# A minibinder for Aeromonas dTDP-4-dehydrorhamnose 3,5-epimerase

The target is dTDP-4-dehydrorhamnose 3,5-epimerase from Aeromonas.

Target sequence: MEFISLAIPDVVLIKHRQYADERGSFMELFRHDLFARRCGDFCFVQDNLSRSRQGALRGLHYQIERPQGKLVQVISGTIFDVAVDLRPGSASHGQWVGQYLDADEPMSLWIPPGFAHGFYVTSEESTVLYKCTDYYCPEYERTLNWADPELAIAWPLMENIPLVLSDKDRQAPFYSLSKLIRK

Starting binder sequence: EYEAEAEFVVTDRSGRERTVPATATEYYEADEYVVFRVVARLADGRVITQPAPVPKSDGRRRARFRVPYRLP

Here is the predicted structure of the unmutated complex.
Amino acid sequence: MEFISLAIPDVVLIKHRQYADERGSFMELFRHDLFARRCGDFCFVQDNLSRSRQGALRGLHYQIERPQGKLVQVISGTIFDVAVDLRPGSASHGQWVGQYLDADEPMSLWIPPGFAHGFYVTSEESTVLYKCTDYYCPEYERTLNWADPELAIAWPLMENIPLVLSDKDRQAPFYSLSKLIRK
Amino acid sequence: EYEAEAEFVVTDRSGRERTVPATATEYYEADEYVVFRVVARLADGRVITQPAPVPKSDGRRRARFRVPYRLP
Repeated sequence: MEFISLAIPDVVLIKHRQYADERGSFMELFRHDLFARRCGDFCFVQDNLSRSRQGALRGLHYQIERPQGKLVQVISGTIFDVAVDLRPGSASHGQWVGQYLDADEPMSLWIPPGFAHGFYVTSEESTVLYKCTDYYCPEYERTLNWADPELAIAWPLMENIPLVLSDKDRQAPFYSLSKLIRK
Repeated sequence: EYEAEAEFVVTDRSGRERTVPATATEYYEADEYVVFRVVARLADGRVITQPAPVPKSDGRRRARFRVPYRLP
């Protein structure tokens, strides 16, 4: 298991070691001892599973109270996974990192509490498992607009693939209301 | 649906700006804006893409806009 800091160093890519033989393959998805040493002694209390079709975009989600750390793993398919730093006082506040996660190159992305999270599905289908350090609380959930021009997230938007978003994600507030594209 | 005339204002690493013609295709219409997929091919062959939420215009369902883009 290899731990790699991204451009925002508290966001950590985890490369899994896979062991294969004639029966198939095996890997350790999570080891608390290794994770705690490198990423912090967090307790994961809720695991979520999503299935999404090509062109689906979910995000950017965060909780204003009981902020969630998320450990994101792709079980099948490929996504472009994004974290936006919203931590109070952070030098990288309003900056983002993105990472392709592919089930055929098993990796996890650790996104600490205080980030907004989203992903875009580039494969025909994707199954995503993510572990959360605090419970989903709908009264605290907020959405940051995926298309925010100030954030300028470089989503790998595919030609001729319909974008699939929830109503909430379509109409989410921007990082700054004054940043809508002007004529 | 909505029609668009779009350009990128591309800033290179040295801070130089230039205007590049772009194709804009509607993704969806929200309450106060329309989101476009904006694409251009640069002279060096690179393709750049950005979503652009643009305020709605009166009457004609047309938009004319420029999108800032910073080259890495």

All structures and binding effects here are computed, not measured.

## The binder strands facing target W146

Binder P51, on strand 5, rests against target W146, A147 and L157, while R64 and P68 make no steady contact. What do the mutations P51->F, R64->F and P68->A do together?

Result: Computed binding falls sharply, and the variant cannot be placed reliably on the target. Phenylalanine may be too bulky at 51, though any of the three could contribute.

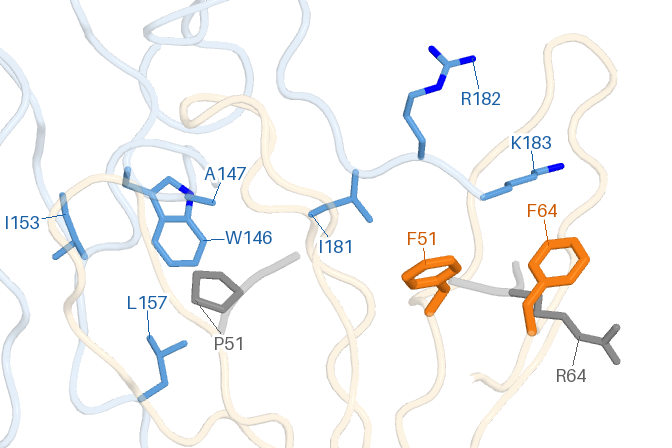
P51->F and R64->F overlaid on the parent's pose, with target W146, A147, L157 and K183; old side chains are gray, new ones orange and target residues blue. Only one of the repeated predictions is pictured each time, with dashes for its possible hydrogen bonds; only those that persist from model to model count as bonds in the text.

Binder Y28, on strand 3, lies against target W146, L163, L165 and R170, hydrogen bonding to W146 and the R170 backbone. V54 has no steady contact. How does Y28->F fare with P51->A and V54->I?

Result: The trio is predicted to improve binding and becomes the parent sequence. F28 keeps the packing without the hydrogen bonds, A51 touches only W146, and I54 stays clear. Binder Y27 leaves W146 and bonds to the target backbone at M158 and I161. A smaller residue 51 may let the sheet settle differently, but no mutation is isolated.

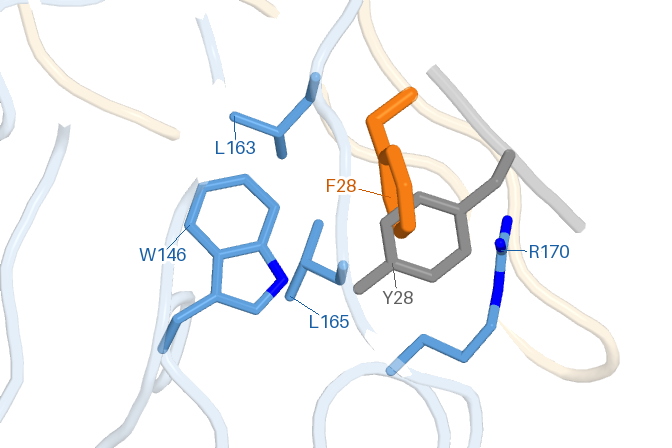
Y28->F with target W146, L163, L165 and R170.

## Target loop A152 to L163

Binder R37, on strand 4, touches target L157 and E159 and hydrogen bonds to the L157 backbone. Binder Q50 lies against target A152 and bonds to its backbone. What follows from R37->I and Q50->W?

Result: Computed binding goes down. I37 keeps both neighbours and W50 touches A152 and A154, but both backbone bonds vanish, and binder T49 leaves L157. Added hydrophobic surface apparently does not make up for these losses.

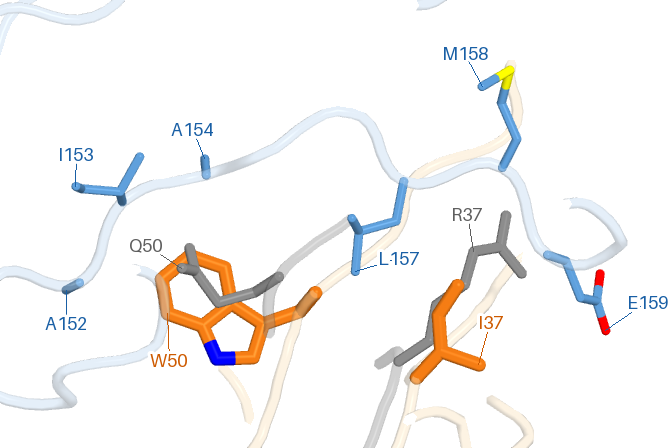
Q50->W and R37->I with target A152, A154, L157 and E159.

What if binder Q50, with its bond to target A152, is the only residue changed, by Q50->F?

Result: This is predicted to impair binding severely. F50 still touches A152 but forms no hydrogen bond. A ring may fit poorly here, yet the contacts do not explain why this variant falls further than the one carrying tryptophan.

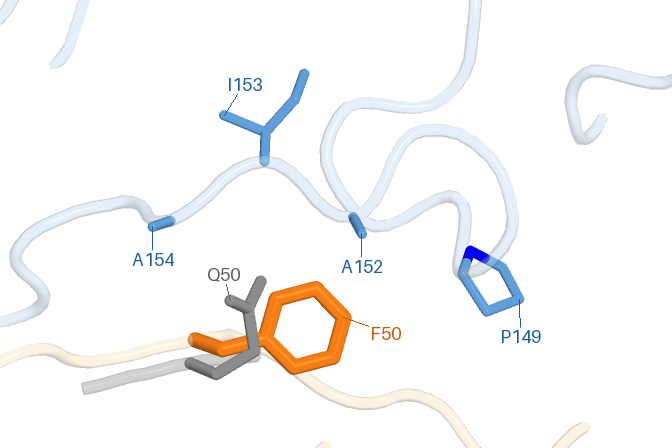
Q50->F with target P149, A152, I153 and A154.

Binder Y27 packs against target L157, M158 and L163 and bonds to the M158 and I161 backbone. R60, in a binder loop, only grazes target K183. How do Y27->V and R60->Y compare?

Result: Computed binding drops steeply. V27 just brushes L157 and L163, and Y60 makes no steady contact. The likelier cause is valine, which lacks tyrosine's reach and hydroxyl.

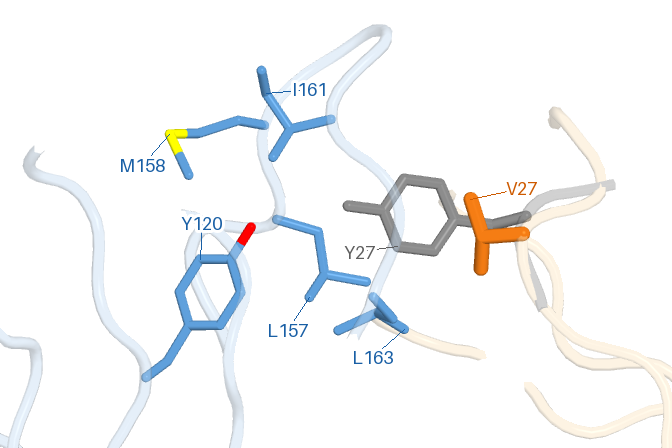
Y27->V with target L157, M158, I161 and L163.

## Around target W146, L157 and R170

Binder A30, in a loop, lightly touches target R170, and A51 sits against target W146. What happens with A30->G and A51->F?

Result: Computed binding goes far down, with no dependable placement of the binder. Both variants carrying F51 behave this way, suggesting crowding near W146, although glycine could also loosen the loop.

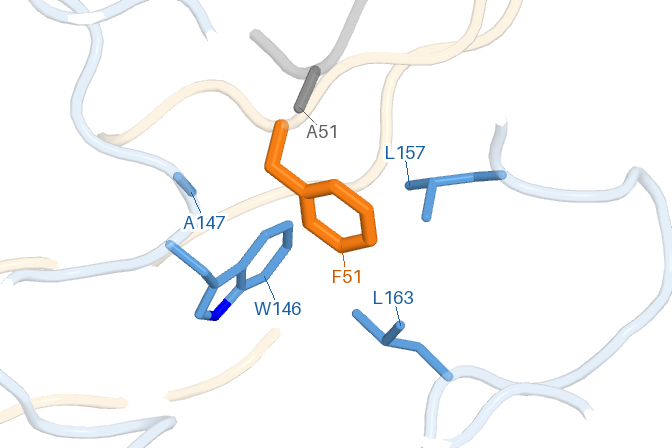
A51->F with target W146, A147, L157 and L163.

Binder R37 reaches target L157 and E159 and bonds to the L157 backbone. What does R37->V do alone?

Result: It is predicted to impair binding. V37 retains only the packing against L157. Binder Y27 and Q50 lose their bonds to M158 and A152, and T49 loses L157. Arginine's length and hydrogen-bonding tip probably help hold this target loop against the sheet.

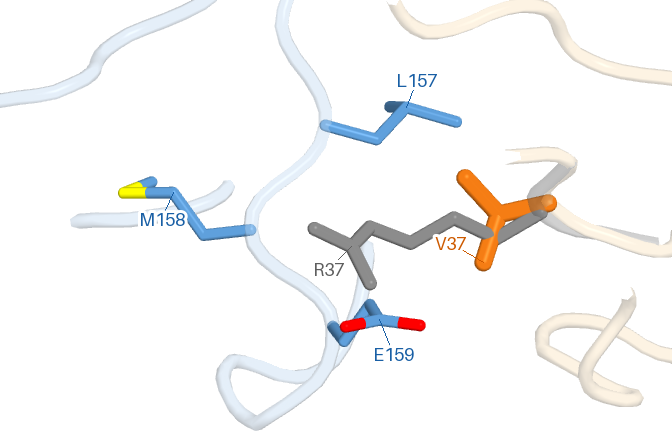
R37->V with target L157, M158 and E159.

Binder D31, in a loop, skims target Q171. Y33, on strand 4, touches target F174 and hydrogen bonds to N145 and the R170 backbone. What is the effect of D31->L with Y33->M?

Result: Computed binding falls heavily, and the bound arrangement becomes uncertain. Methionine has neither tyrosine's ring nor its hydroxyl, a plausible cause, though losing the charge at 31 may also matter.

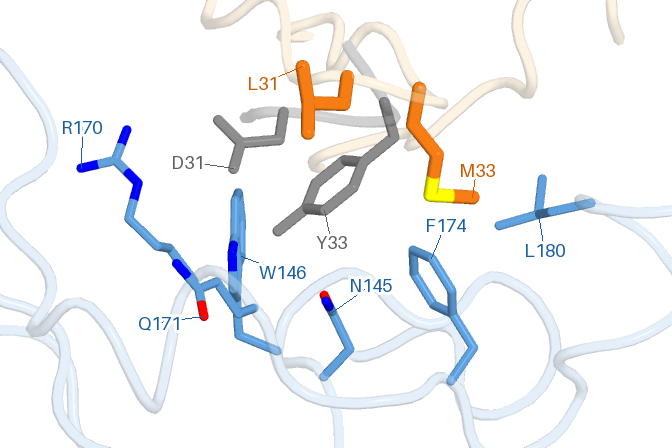
Y33->M and D31->L overlaid on the parent's pose, with target N145, R170, Q171 and F174.

Binder F28 lies among target W146, L163, L165 and R170. How does an acidic side chain, F28->D, fare there?

Result: Computed binding is essentially unchanged, and the parent sequence stays. D28 gives up W146 and L165, keeps L163 and forms a salt bridge with R170. Binder A30 gains contact with R170, and D31 with Q171, including a backbone hydrogen bond. These gains seem to offset the lost ring.

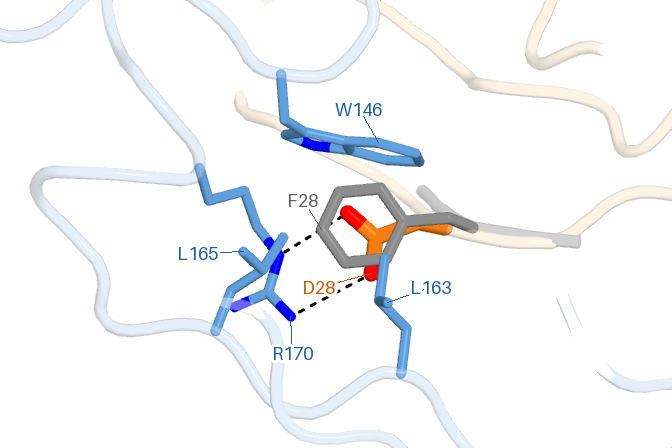
F28->D with target W146, L163, L165 and R170.

Binder V35, on strand 4, touches target W146 and A147. What does V35->A do?

Result: Computed binding goes up, and A35 joins the parent sequence. Alanine still meets W146. Binder Q50 gains contact with I153 and P68 with A152, while Y33 loses its bond to N145. Trimming the side chain may let the two surfaces sit closer.

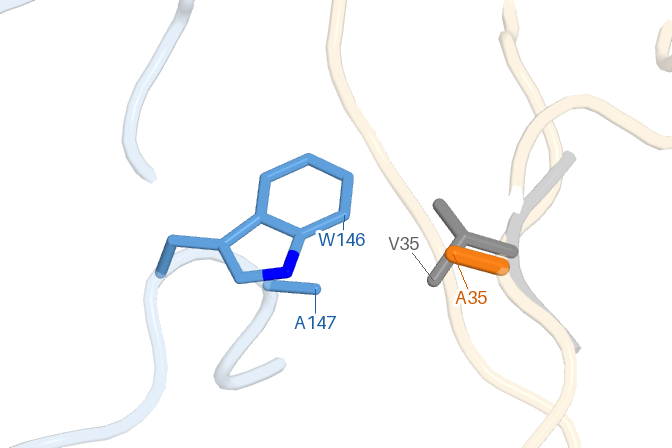
V35->A with target W146 and A147.

## The target backbone from A152 to I161, and the patch by L163

Binder Y27 bonds to the target backbone at M158 and I161, and R37 does so at L157. What comes of Y27->F with R37->M, which keep similar sizes?

Result: The pair is predicted to impair binding. F27 packs against W146, L157 and L163, and M37 against L157, M158 and E159, but neither forms a hydrogen bond. Binder T49 trades its L157 packing for bonds to the W155 and L157 backbone. The polar tips at 27 and 37 appear hard to replace, though their shares cannot be separated here.

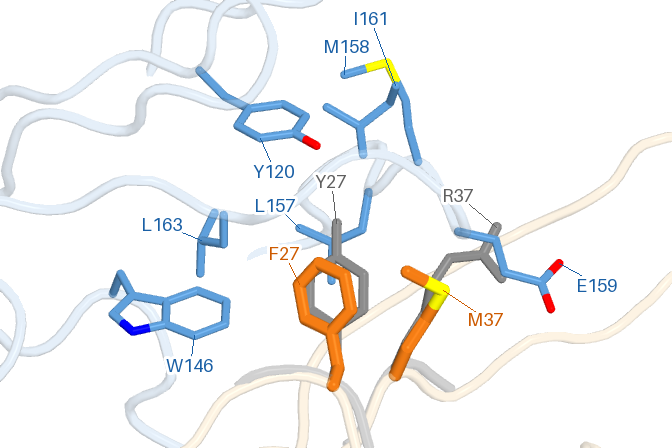
Y27->F and R37->M with target W146, L157, M158, E159, I161 and L163.

Binder F28 still contacts target W146, L163, L165 and R170. Q50 now touches target A152, I153 and A154, bonding to the A152 backbone. What do F28->Y and Q50->A bring?

Result: Computed binding rises, and both mutations enter the parent sequence. Y28 has the same neighbours as F28 and does not recover its original hydrogen bonds. A50 only brushes I153, A154, W155 and L157, and binder Y27 loses its packing against M158. The contacts do not explain the gain, but the A152 bond appears dispensable.

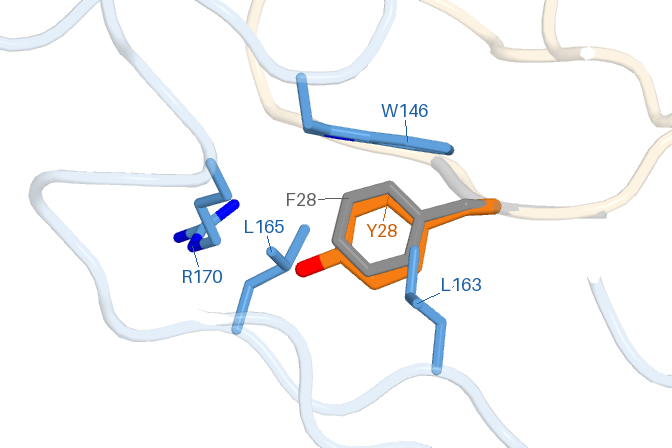
F28->Y with target W146, L163, L165 and R170.

## Binder strands 3 to 5 and their loops

Binder A51 now meets target W146 and A147, while I54 and the loop residue S57 have no steady contact. How do A51->P, I54->V and S57->D perform?

Result: Computed binding goes down. P51 adds contacts with W155 and L157, while V54 and D57 stay clear. Binder Y27 gains M158 and T49 gains P156, but Y33 loses its packing against R170. Proline lacks a backbone NH and often suits strands poorly, which may outweigh the extra contacts, although it is not tested alone.

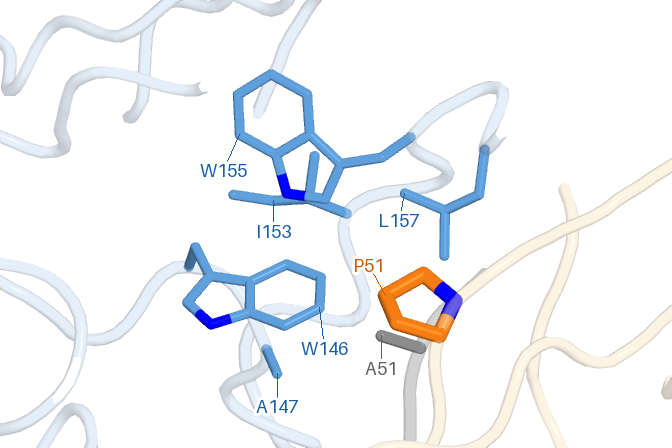
A51->P with target W146, A147, W155 and L157.

Binder Y27 and T49 both touch target L157, and Y27 also meets L163 and holds its two backbone bonds. What happens with Y27->M and T49->M?

Result: A large loss of binding is predicted, and no trustworthy complex emerges. Methionine cannot reproduce Y27's hydrogen bonds, and the longer residue at 49 might crowd L157.

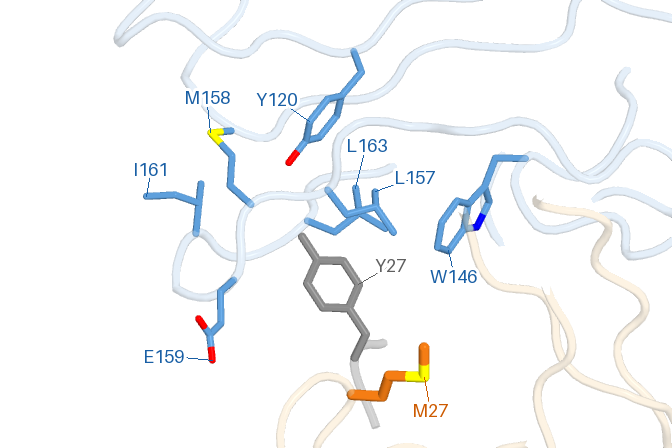
Y27->M overlaid on the parent's pose, with target L157, M158, I161 and L163.

Binder D31 now forms a salt bridge with target R170. Y33 touches target N145, R170 and F174 and bonds to W146 and the R170 backbone, while Y27 keeps its contacts. What do Y27->L, D31->Q and Y33->A do?

Result: Computed binding plunges, and the binder has no well-defined position. The mutations remove two hydrogen-bonding rings and a charge at once, so the loss is probably shared.

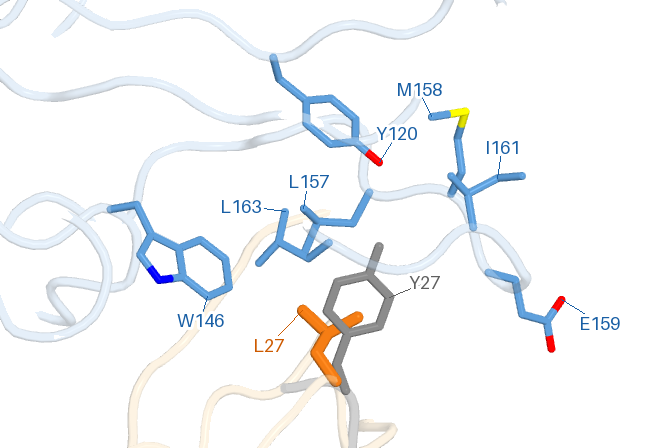
Y27->L overlaid on the parent's pose, with target L157, M158, I161 and L163.

## What this target wants from a binder

The best design carries V35->A, Q50->A, P51->A and V54->I, with tyrosine restored at 28. Its interface is modelled with confidence, and its predicted binding is far better than that of the starting binder.

Final binder sequence: EYEAEAEFVVTDRSGRERTVPATATEYYEADEYVAFRVVARLADGRVITAAAPIPKSDGRRRARFRVPYRLP

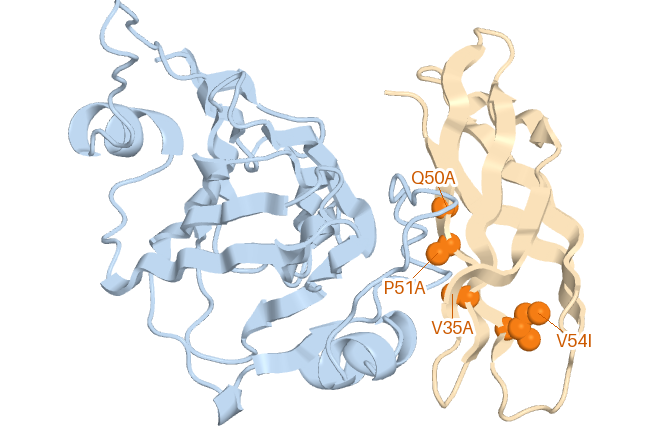
The final complex, with the target pale blue, the binder pale orange and side chains that differ from the start as orange spheres.

The predictions favor small binder side chains opposite target W146 and A147: alanine at 35 and, on evidence from combined mutations, at 51 and neighbouring 50. Around these, they favor long side chains with polar tips that reach the target's backbone: Y27 to M158 and I161, R37 to L157, and Y33 to R170. Only the role of R37 is tested by a single mutation.

Binder position 28 is more tolerant. Tyrosine or phenylalanine covers target W146, L163 and L165, while aspartate does about as well as phenylalanine, apparently by pairing with R170. In the final model, binder D31 supplies that salt bridge, and T49, P53, P68 and Y69 add packing against target L157, P149 and F174, A152, and A154, respectively.

The predictions argue against aromatic bulk at binder positions 50 and 51, and against replacing Y27, Y33 or R37 with side chains that offer only hydrophobic packing.